Computed nanobody mutants against an Eggerthella transcriptional regulator

A glutamate on one of the target's helices gives this site much of its character: it is an acid with arginines nearby, and the starting binder meets it with an arginine and a tyrosine. The target is a metal-dependent transcriptional regulator from Eggerthella, possibly one domain of it. The binder is a nanobody, and both chains are numbered sequentially from their first residue.

Target sequence: MTLSESREDYLENLLILETRSGGFVRQVDMASRMGFSKASISKAMSSLSAEGYVEFRPRGLVRLSNGGTQNR
Starting nanobody, the first reference: EVQLVESGGGLVQTGGSLRLSCTASGSISSISIMGWYRQVPGTQYELVAGIINGRVIVYEDSVKGRFTISRDNAKNTLYLQMNSLKPEDTGMYYCAGRESGLDSYSWGQGTQVTVSS

Here is the predicted structure of the unmutated complex.
């Protein structure tokens, strides 16, 4: 439950920032909003990407996945 | 692009309930990211509740246990059931979503919710 709640917090904040930016979010802005280090955000985004929830783009950009990738 | 239309807002007393509806012009199942947002004038929009990829539901901490987001694909409608309403829930409520394959969000025009003490 603790990991699931942390995951929801990251996804919630990513959704908030996505809607404000119109699509893509800088990881530094996630770090600033949540009060975490850039390293912690990067690790969380990598974990969520492995679960199929986050897409990476160049220059540190991320967004919520459109749901096209399946986990194996 | 999908069009979203909100309804169900109104005036209600503290402790009361409202159900908001957001009807989509196309298939709601193609809108991979959807949510309800609210704004008190002079502030940024706040996420109230969201559905991510049709599977993960998130809620703002202040509404957990009181609000329930759900969708009915047959009616192309997203719902927000709001129970145990408080004056601080007062605001303009918006539905917004991003279709699969698109980069931008579509927003409704909003529905006012006012909770009197």
């Amino acid at each position: 439950m603790t990991l699931s709640e942390s995951r929801e917090d990251y996804l919630e904040n990513l959704l908030i920032l996505e809607t404000r930016s119109g699509g893509f979010v800088r990881q530094v802005d996630m770090a600033s909003r949540m009060g975490f280090s850039k390293a912690s955000i990067s690790k969380a985004m990598s974990s969520l990407s492995a679960e199929g929830y986050v897409e990476f783009r160049p220059r540190g950009l991320v967004r919520l996945s459109n749901g096209g990738t399946q986990n194996r | 692009e999908v069009q979203l239309v909100e309804s169900g807002g109104g005036l209600v007393q503290t402790g009361g309930s409202l159900r908001l509806s957001c009807t989509a012009s196309g298939s709601i199942s193609s809108i991979s990211i959807m949510g309800w947002y609210r704004q008190v004038p002079g502030t940024q929009y706040e996420l109230v509740a969201g559905i991510i990829n049709g599977r993960v539901i998130v809620y703002e901490d202040s509404v957990k246990g009181r609000f329930t987001i759900s969708r009915d694909n047959a009616k192309n409608t997203l719902y927000l059931q709001m129970n145990s309403l408080k004056p601080e829930d007062t605001g303009m409520y918006y539905c917004a979503g991003r279709e699969s394959g698109l980069d931008s969000y579509s927003w409704g025009q909003g529905t006012q919710v006012t909770v009197s003490s």

The glutamate is target Glu18. In the starting model, binder Arg98 (CDR3) forms a salt bridge with it and also hydrogen-bonds to Asn66 and the backbone of Leu64, while Tyr105 (CDR3) hydrogen-bonds to it. Binder Asp103 pairs with target Arg63. Around this polar patch, binder Ile33, Leu47 and Ile52 cover target Leu11, Leu15, Ile16 and Leu64. Both the structures and the binding calls below come from computation; nothing here has been measured. A mutant replaces the reference only when it is predicted to bind better.

The first mutant carries I33M and G50N. Ile33, in CDR1, rests against target Leu64; Gly50, in CDR2, has only a marginal contact with Leu15. Predicted binding is unchanged relative to the reference, which stays. Met33 keeps the Leu64 contact and Asn50 now sits firmly against Leu15. Methionine is probably tolerated because it is also hydrophobic.

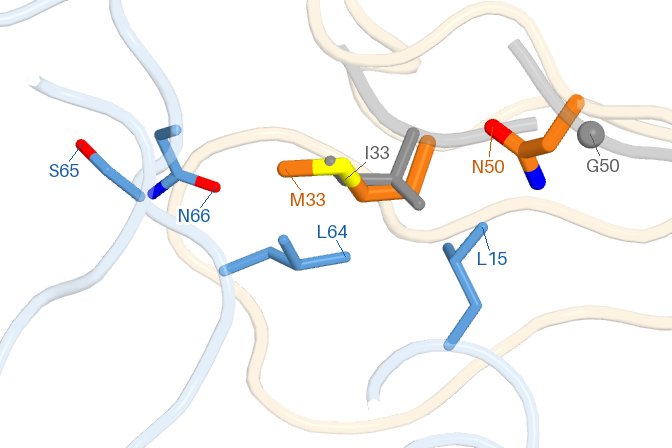
Close-up of I33M and G50N, with the old side chains gray, the new ones orange and target residues Leu15, Leu64, Ser65 and Asn66 blue. In every panel, a dashed line is a polar contact in that particular model; the description keeps to bonds found in a majority of the models.

The next mutant is S100L, in CDR3, where the serine only grazes target Asn66. Against the reference, it is modelled as equivalent, and it is not carried forward. Leu100 covers Asn66 more fully, and binder Ser32 gains a hydrogen bond to the Asn66 backbone. A greasy side chain probably gains little beside a polar asparagine.

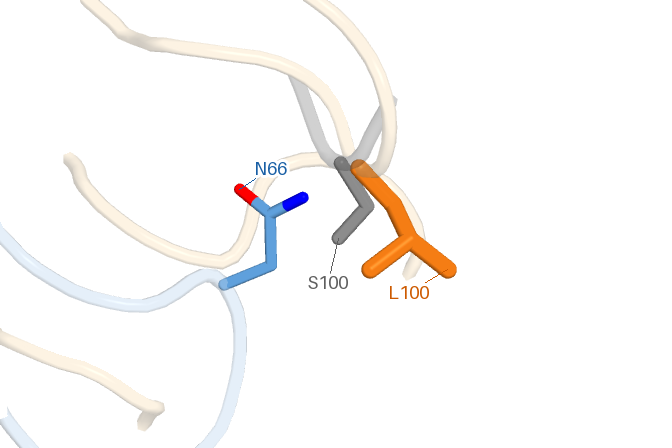
Close-up of S100L beside target Asn66.

I52P and G101A come together. Ile52 (CDR2) touches target Leu11 and Leu64, and Gly101 (CDR3) brushes Asn66. The double mutant's predicted grip on the target is no tighter or looser than before, so the reference stands. Pro52 keeps both leucine contacts, Ala101 lies loosely near Arg63, Asn53 settles on Tyr53, and the Ser100 backbone hydrogen-bonds to Arg63. The retained hydrophobic contacts may be why proline is tolerated.

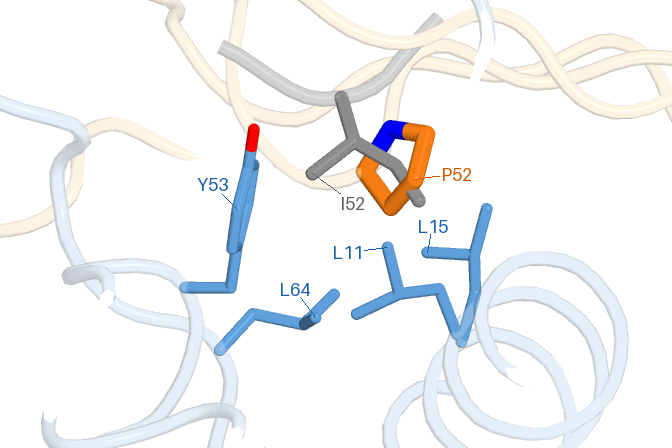
Close-up of I52P with target residues Leu11, Leu15, Tyr53 and Leu64.

I33V and I57R are tested as a pair. Ile33 touches Leu64, while Ile57, in CDR2, has no steady target contact. Binding is predicted to be unchanged relative to the reference, and neither mutation is kept. Val33 still meets Leu64, Arg57 finds no steady partner, and the backbone hydrogen bond from binder Tyr45 to target Arg20 disappears. Valine, smaller but still hydrophobic, seems sufficient at 33.

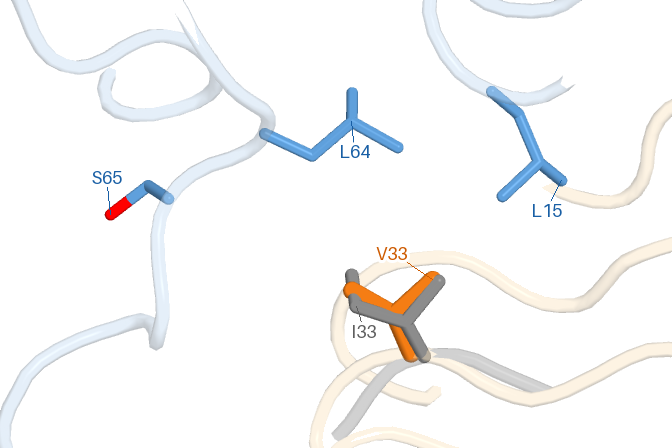
Close-up of I33V with target residues Leu15, Leu64 and Ser65.

L102E and Y105H both change CDR3. Leu102 lies loosely near Arg63 and Asn66; Tyr105 touches Leu15, Glu18 and Thr19 and hydrogen-bonds to Glu18. Against the reference, this mutant is computed to be equivalent, and the reference remains. The Glu102 backbone hydrogen-bonds to Arg63, His105 keeps Glu18 and Thr19 but loses Leu15 and the hydrogen bond, and binder Ser104 reaches Gly22. The new contacts may offset the lost ones.

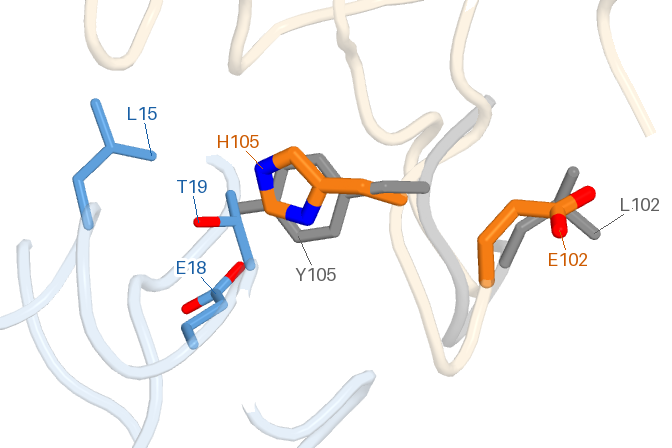
Close-up of Y105H and L102E with target residues Leu15, Glu18 and Thr19.

N53Q is a single mutation in CDR2. Asn53 makes only loose contacts with Gly52, Tyr53, Ser65, Asn66 and Gly67. The N53Q variant's predicted grip on the target is tighter than before, and it becomes the reference. Gln53 hydrogen-bonds to the backbones of Gly52 and Ser65 and lies closely against Tyr53, Asn66 and Gly67. The likely reason is length: glutamine has the same amide on a longer chain.

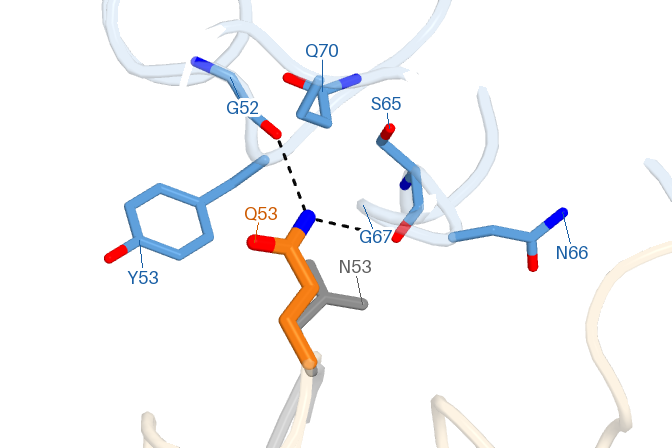
Close-up of N53Q with target residues Gly52, Tyr53, Ser65, Asn66, Gly67 and Gln70.

On the Gln53 background, I33V returns alongside R98S. Ile33 touches Leu64. Arg98 holds its salt bridge with Glu18 and its hydrogen bonds to Asn66 and the Leu64 backbone, though it also sits near the like-charged Arg63. Predicted binding is weakened relative to the reference, which is retained. Val33 keeps Leu64, but Ser98 has only a hydrogen bond to Arg63, and Ser32 loses its hydrogen bond to Asn66. The short, uncharged serine probably gives up too much, although the pairing leaves some doubt.

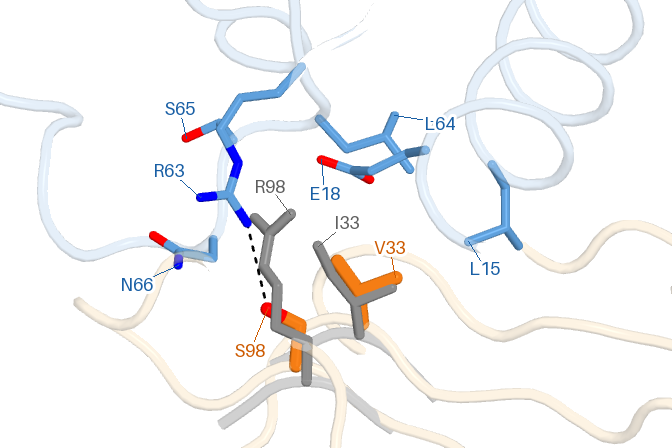
Close-up of R98S and I33V with target residues Leu15, Glu18, Arg63, Leu64, Ser65 and Asn66.

I52W and R55L alter two CDR2 positions. Ile52 touches Leu11 and Leu64; Arg55 has a slight contact with Tyr53. Against the reference, the double mutant is predicted to be weaker and is dropped. Trp52 covers Leu11, Leu15, Tyr53, Leu64 and Ser65 and hydrogen-bonds to the Ser65 backbone, while Leu55 still only grazes Tyr53. Yet the whole pose shifts: Leu47 leaves Leu15 and Ile16, and Gln53 loses its bond to the Gly52 backbone. Tryptophan's bulk may force this shift, but the two mutations are not separated.

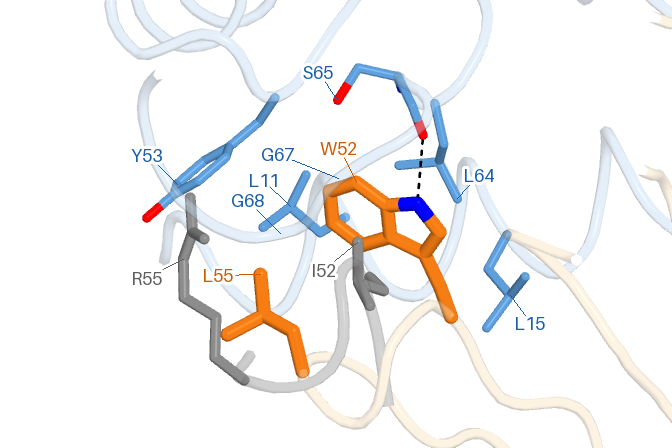
Close-up of I52W and R55L with target residues Leu11, Leu15, Tyr53, Leu64, Ser65, Gly67 and Gly68.

R98N revisits the arginine that pairs with Glu18 and hydrogen-bonds to Asn66 and the Leu64 backbone. The R98N variant's modelled grip is no tighter or looser than before, and the reference stays. Asn98 loses the salt bridge but hydrogen-bonds to both Arg63 and Asn66. Ser100 and the Gly101 backbone add hydrogen bonds to Asn66, while Ser32 loses its own. This polar network may compensate for the missing charge.

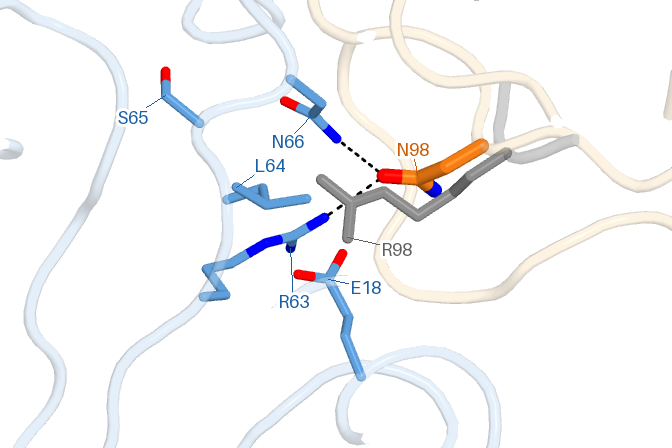
Close-up of R98N with target residues Glu18, Arg63, Leu64, Ser65 and Asn66.

I57V is paired with Y105F. Ile57 has a slight contact with Glu8, and Tyr105 touches Leu15, Glu18 and Thr19 with a hydrogen bond to Glu18. Binding is predicted to be unchanged relative to the reference, and neither mutation is adopted. Val57 stays loosely near Glu8, and Phe105 keeps all three contacts without the hydrogen bond. Binder Asp61 also no longer sits close to the like-charged Glu12. The aromatic ring appears to matter more at 105 than the hydroxyl.

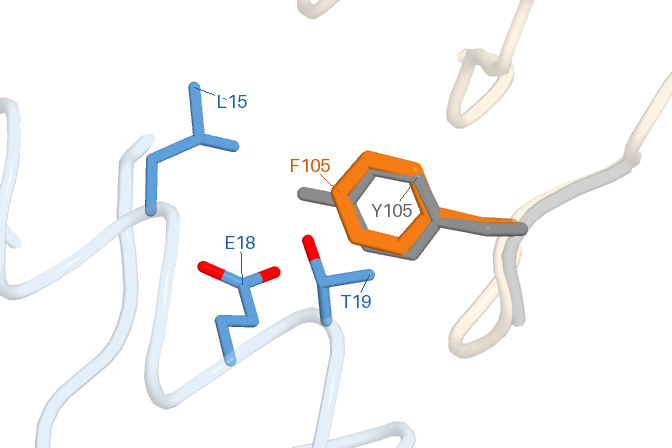
Close-up of Y105F with target residues Leu15, Glu18 and Thr19.

Q53N restores the original asparagine, together with S100G. Gln53 hydrogen-bonds to the Gly52 and Ser65 backbones and lies against Tyr53, Asn66 and Gly67; Ser100 only grazes Asn66. Against the reference, this mutant is computed to be weaker, so Gln53 stays. Asn53 has only loose contacts with Gly52, Tyr53 and Ser65, and Gly100 is as marginal as the serine. The shorter amide probably falls short again, though S100G could contribute.

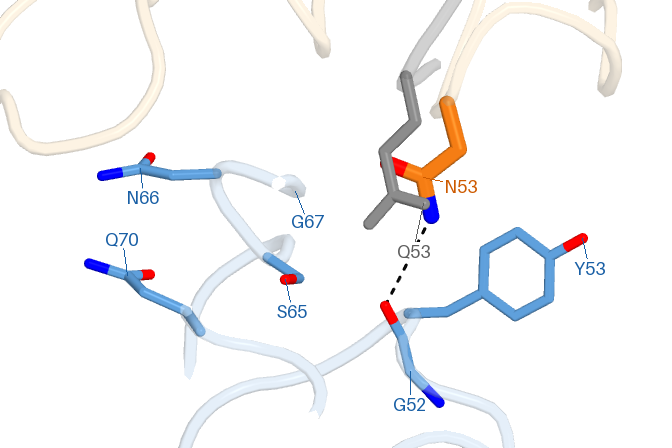
Close-up of Q53N with target residues Gly52, Tyr53, Ser65, Asn66, Gly67 and Gln70.

S100T and Y105L change CDR3 together. Ser100 has its slight contact with Asn66, and Tyr105 its contacts with Leu15, Glu18 and Thr19 plus the Glu18 hydrogen bond. The double mutant's predicted grip is looser than before, and it is set aside. Thr100 remains marginal and Leu105 keeps only Thr19, despite new contacts there from Tyr37 and Trp107. Losing the aromatic ring is the likelier cause, but the pair does not prove it.

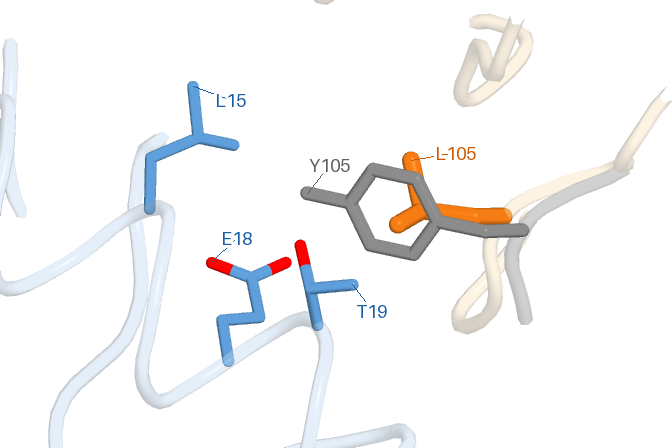
Close-up of Y105L with target residues Leu15, Glu18 and Thr19.

R98P replaces the same CDR3 arginine, with its Glu18 salt bridge and its hydrogen bonds to Asn66 and the Leu64 backbone. Predicted binding is weakened relative to the reference, and Arg98 stays. Pro98 retains only a faint contact with Asn66. Its side chain has neither charge nor a polar group, so it cannot replace those interactions.

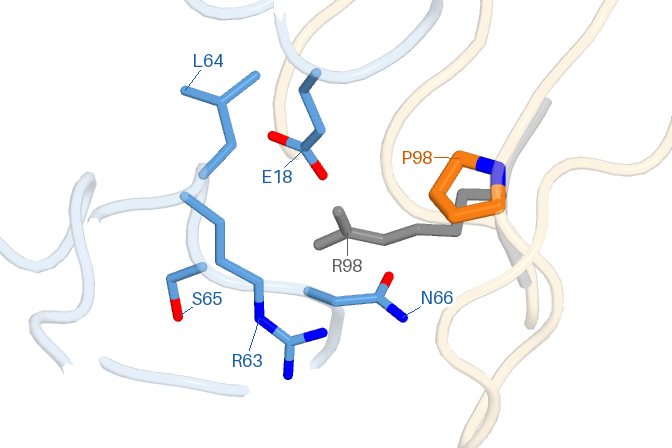
Close-up of R98P with target residues Glu18, Arg63, Leu64, Ser65 and Asn66.

G54Y adds a large side chain in CDR2, where Gly54 has no steady target contact. Against the reference, it is predicted to be equivalent and is not carried forward. Tyr54 reaches Thr69, Gln70 and Asn71, Ile52 gains Leu15, and Asp61 moves out of close range of Glu12. The contacts do not explain why these apparent gains bring no benefit.

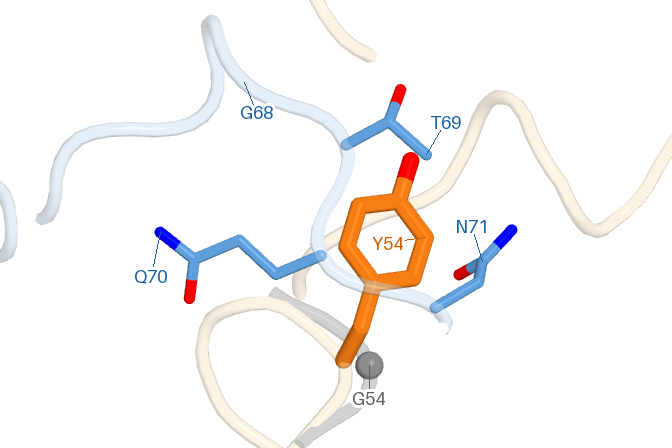
Close-up of G54Y with target residues Gly68, Thr69, Gln70 and Asn71.

Q53F removes the amide that bonds to the Gly52 and Ser65 backbones and rests on Tyr53, Asn66 and Gly67. The Q53F variant's modelled grip on the target is looser than before, and the reference holds. Phe53 touches Tyr53 and Ser65. Ile52 gains Leu15 and Arg98 bonds to the Ser65 backbone, but Ser32 and Arg98 lose their hydrogen bonds to Asn66. Phenylalanine's side chain cannot hydrogen-bond as the amide does, which probably costs more than its ring returns.

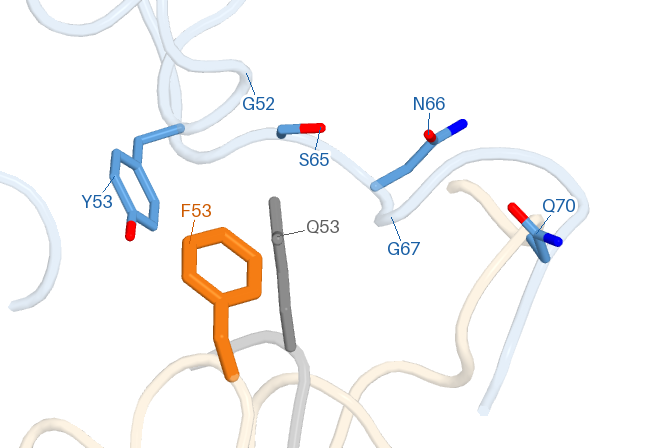
Close-up of Q53F with target residues Gly52, Tyr53, Ser65, Asn66, Gly67 and Gln70.

S32R and V56K come as a pair. Ser32 (CDR1) touches Asn66 and hydrogen-bonds to both its side chain and its backbone; Val56 (CDR2) rests on Tyr53. Predicted binding is greatly improved relative to the reference, and the double mutant takes its place. Arg32 keeps the backbone hydrogen bond, and Lys56 forms a salt bridge with Glu8 while touching Leu11 and Tyr53. Elsewhere, Tyr37 hydrogen-bonds to the Leu15 backbone and Glu46 pairs with Arg20 and Arg33. Added charge pairing is a plausible reason, but the two mutations' shares remain unknown.

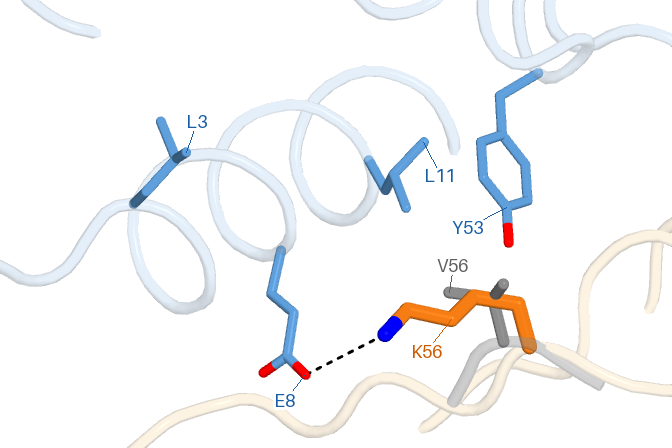
Close-up of V56K with target residues Leu3, Glu8, Leu11 and Tyr53.

The best design overall is therefore the starting nanobody with N53Q, S32R and V56K. It is predicted to bind far better than the start, with a confidently modelled interface.

Final nanobody: EVQLVESGGGLVQTGGSLRLSCTASGSISSIRIMGWYRQVPGTQYELVAGIIQGRKIVYEDSVKGRFTISRDNAKNTLYLQMNSLKPEDTGMYYCAGRESGLDSYSWGQGTQVTVSS

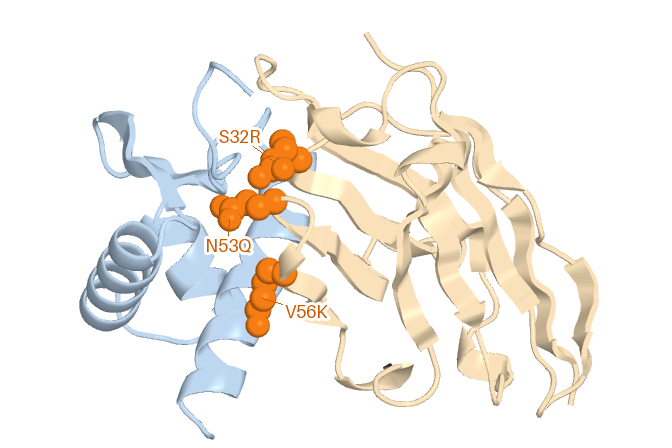
The whole final complex, with the target pale blue, the binder pale orange and the side chains that differ from the start shown as orange spheres.

The predictions favor a binder that matches this target's charges and reaches its loop backbone. Position 53 has the clearest lesson: a long amide suits the Gly52 and Ser65 backbones, whereas asparagine is too short and phenylalanine lacks the polar group. Position 98 needs a side chain that can hydrogen-bond to Asn66; arginine and asparagine both serve, proline does not, and serine probably does not. Position 105 appears to want an aromatic ring over Glu18 and Thr19, with leucine a doubtful choice. At 33, a modest hydrophobic side chain against Leu64 is enough. Position 52 accepts isoleucine or proline beside Leu11 and Leu64, while tryptophan is a risk. Lysine at 56, facing Glu8, and arginine at 32, beside Asn66, are favored as a pair, with their separate merits untested. Extra contact alone, as at 54 or 100, is no assurance of stronger predicted binding.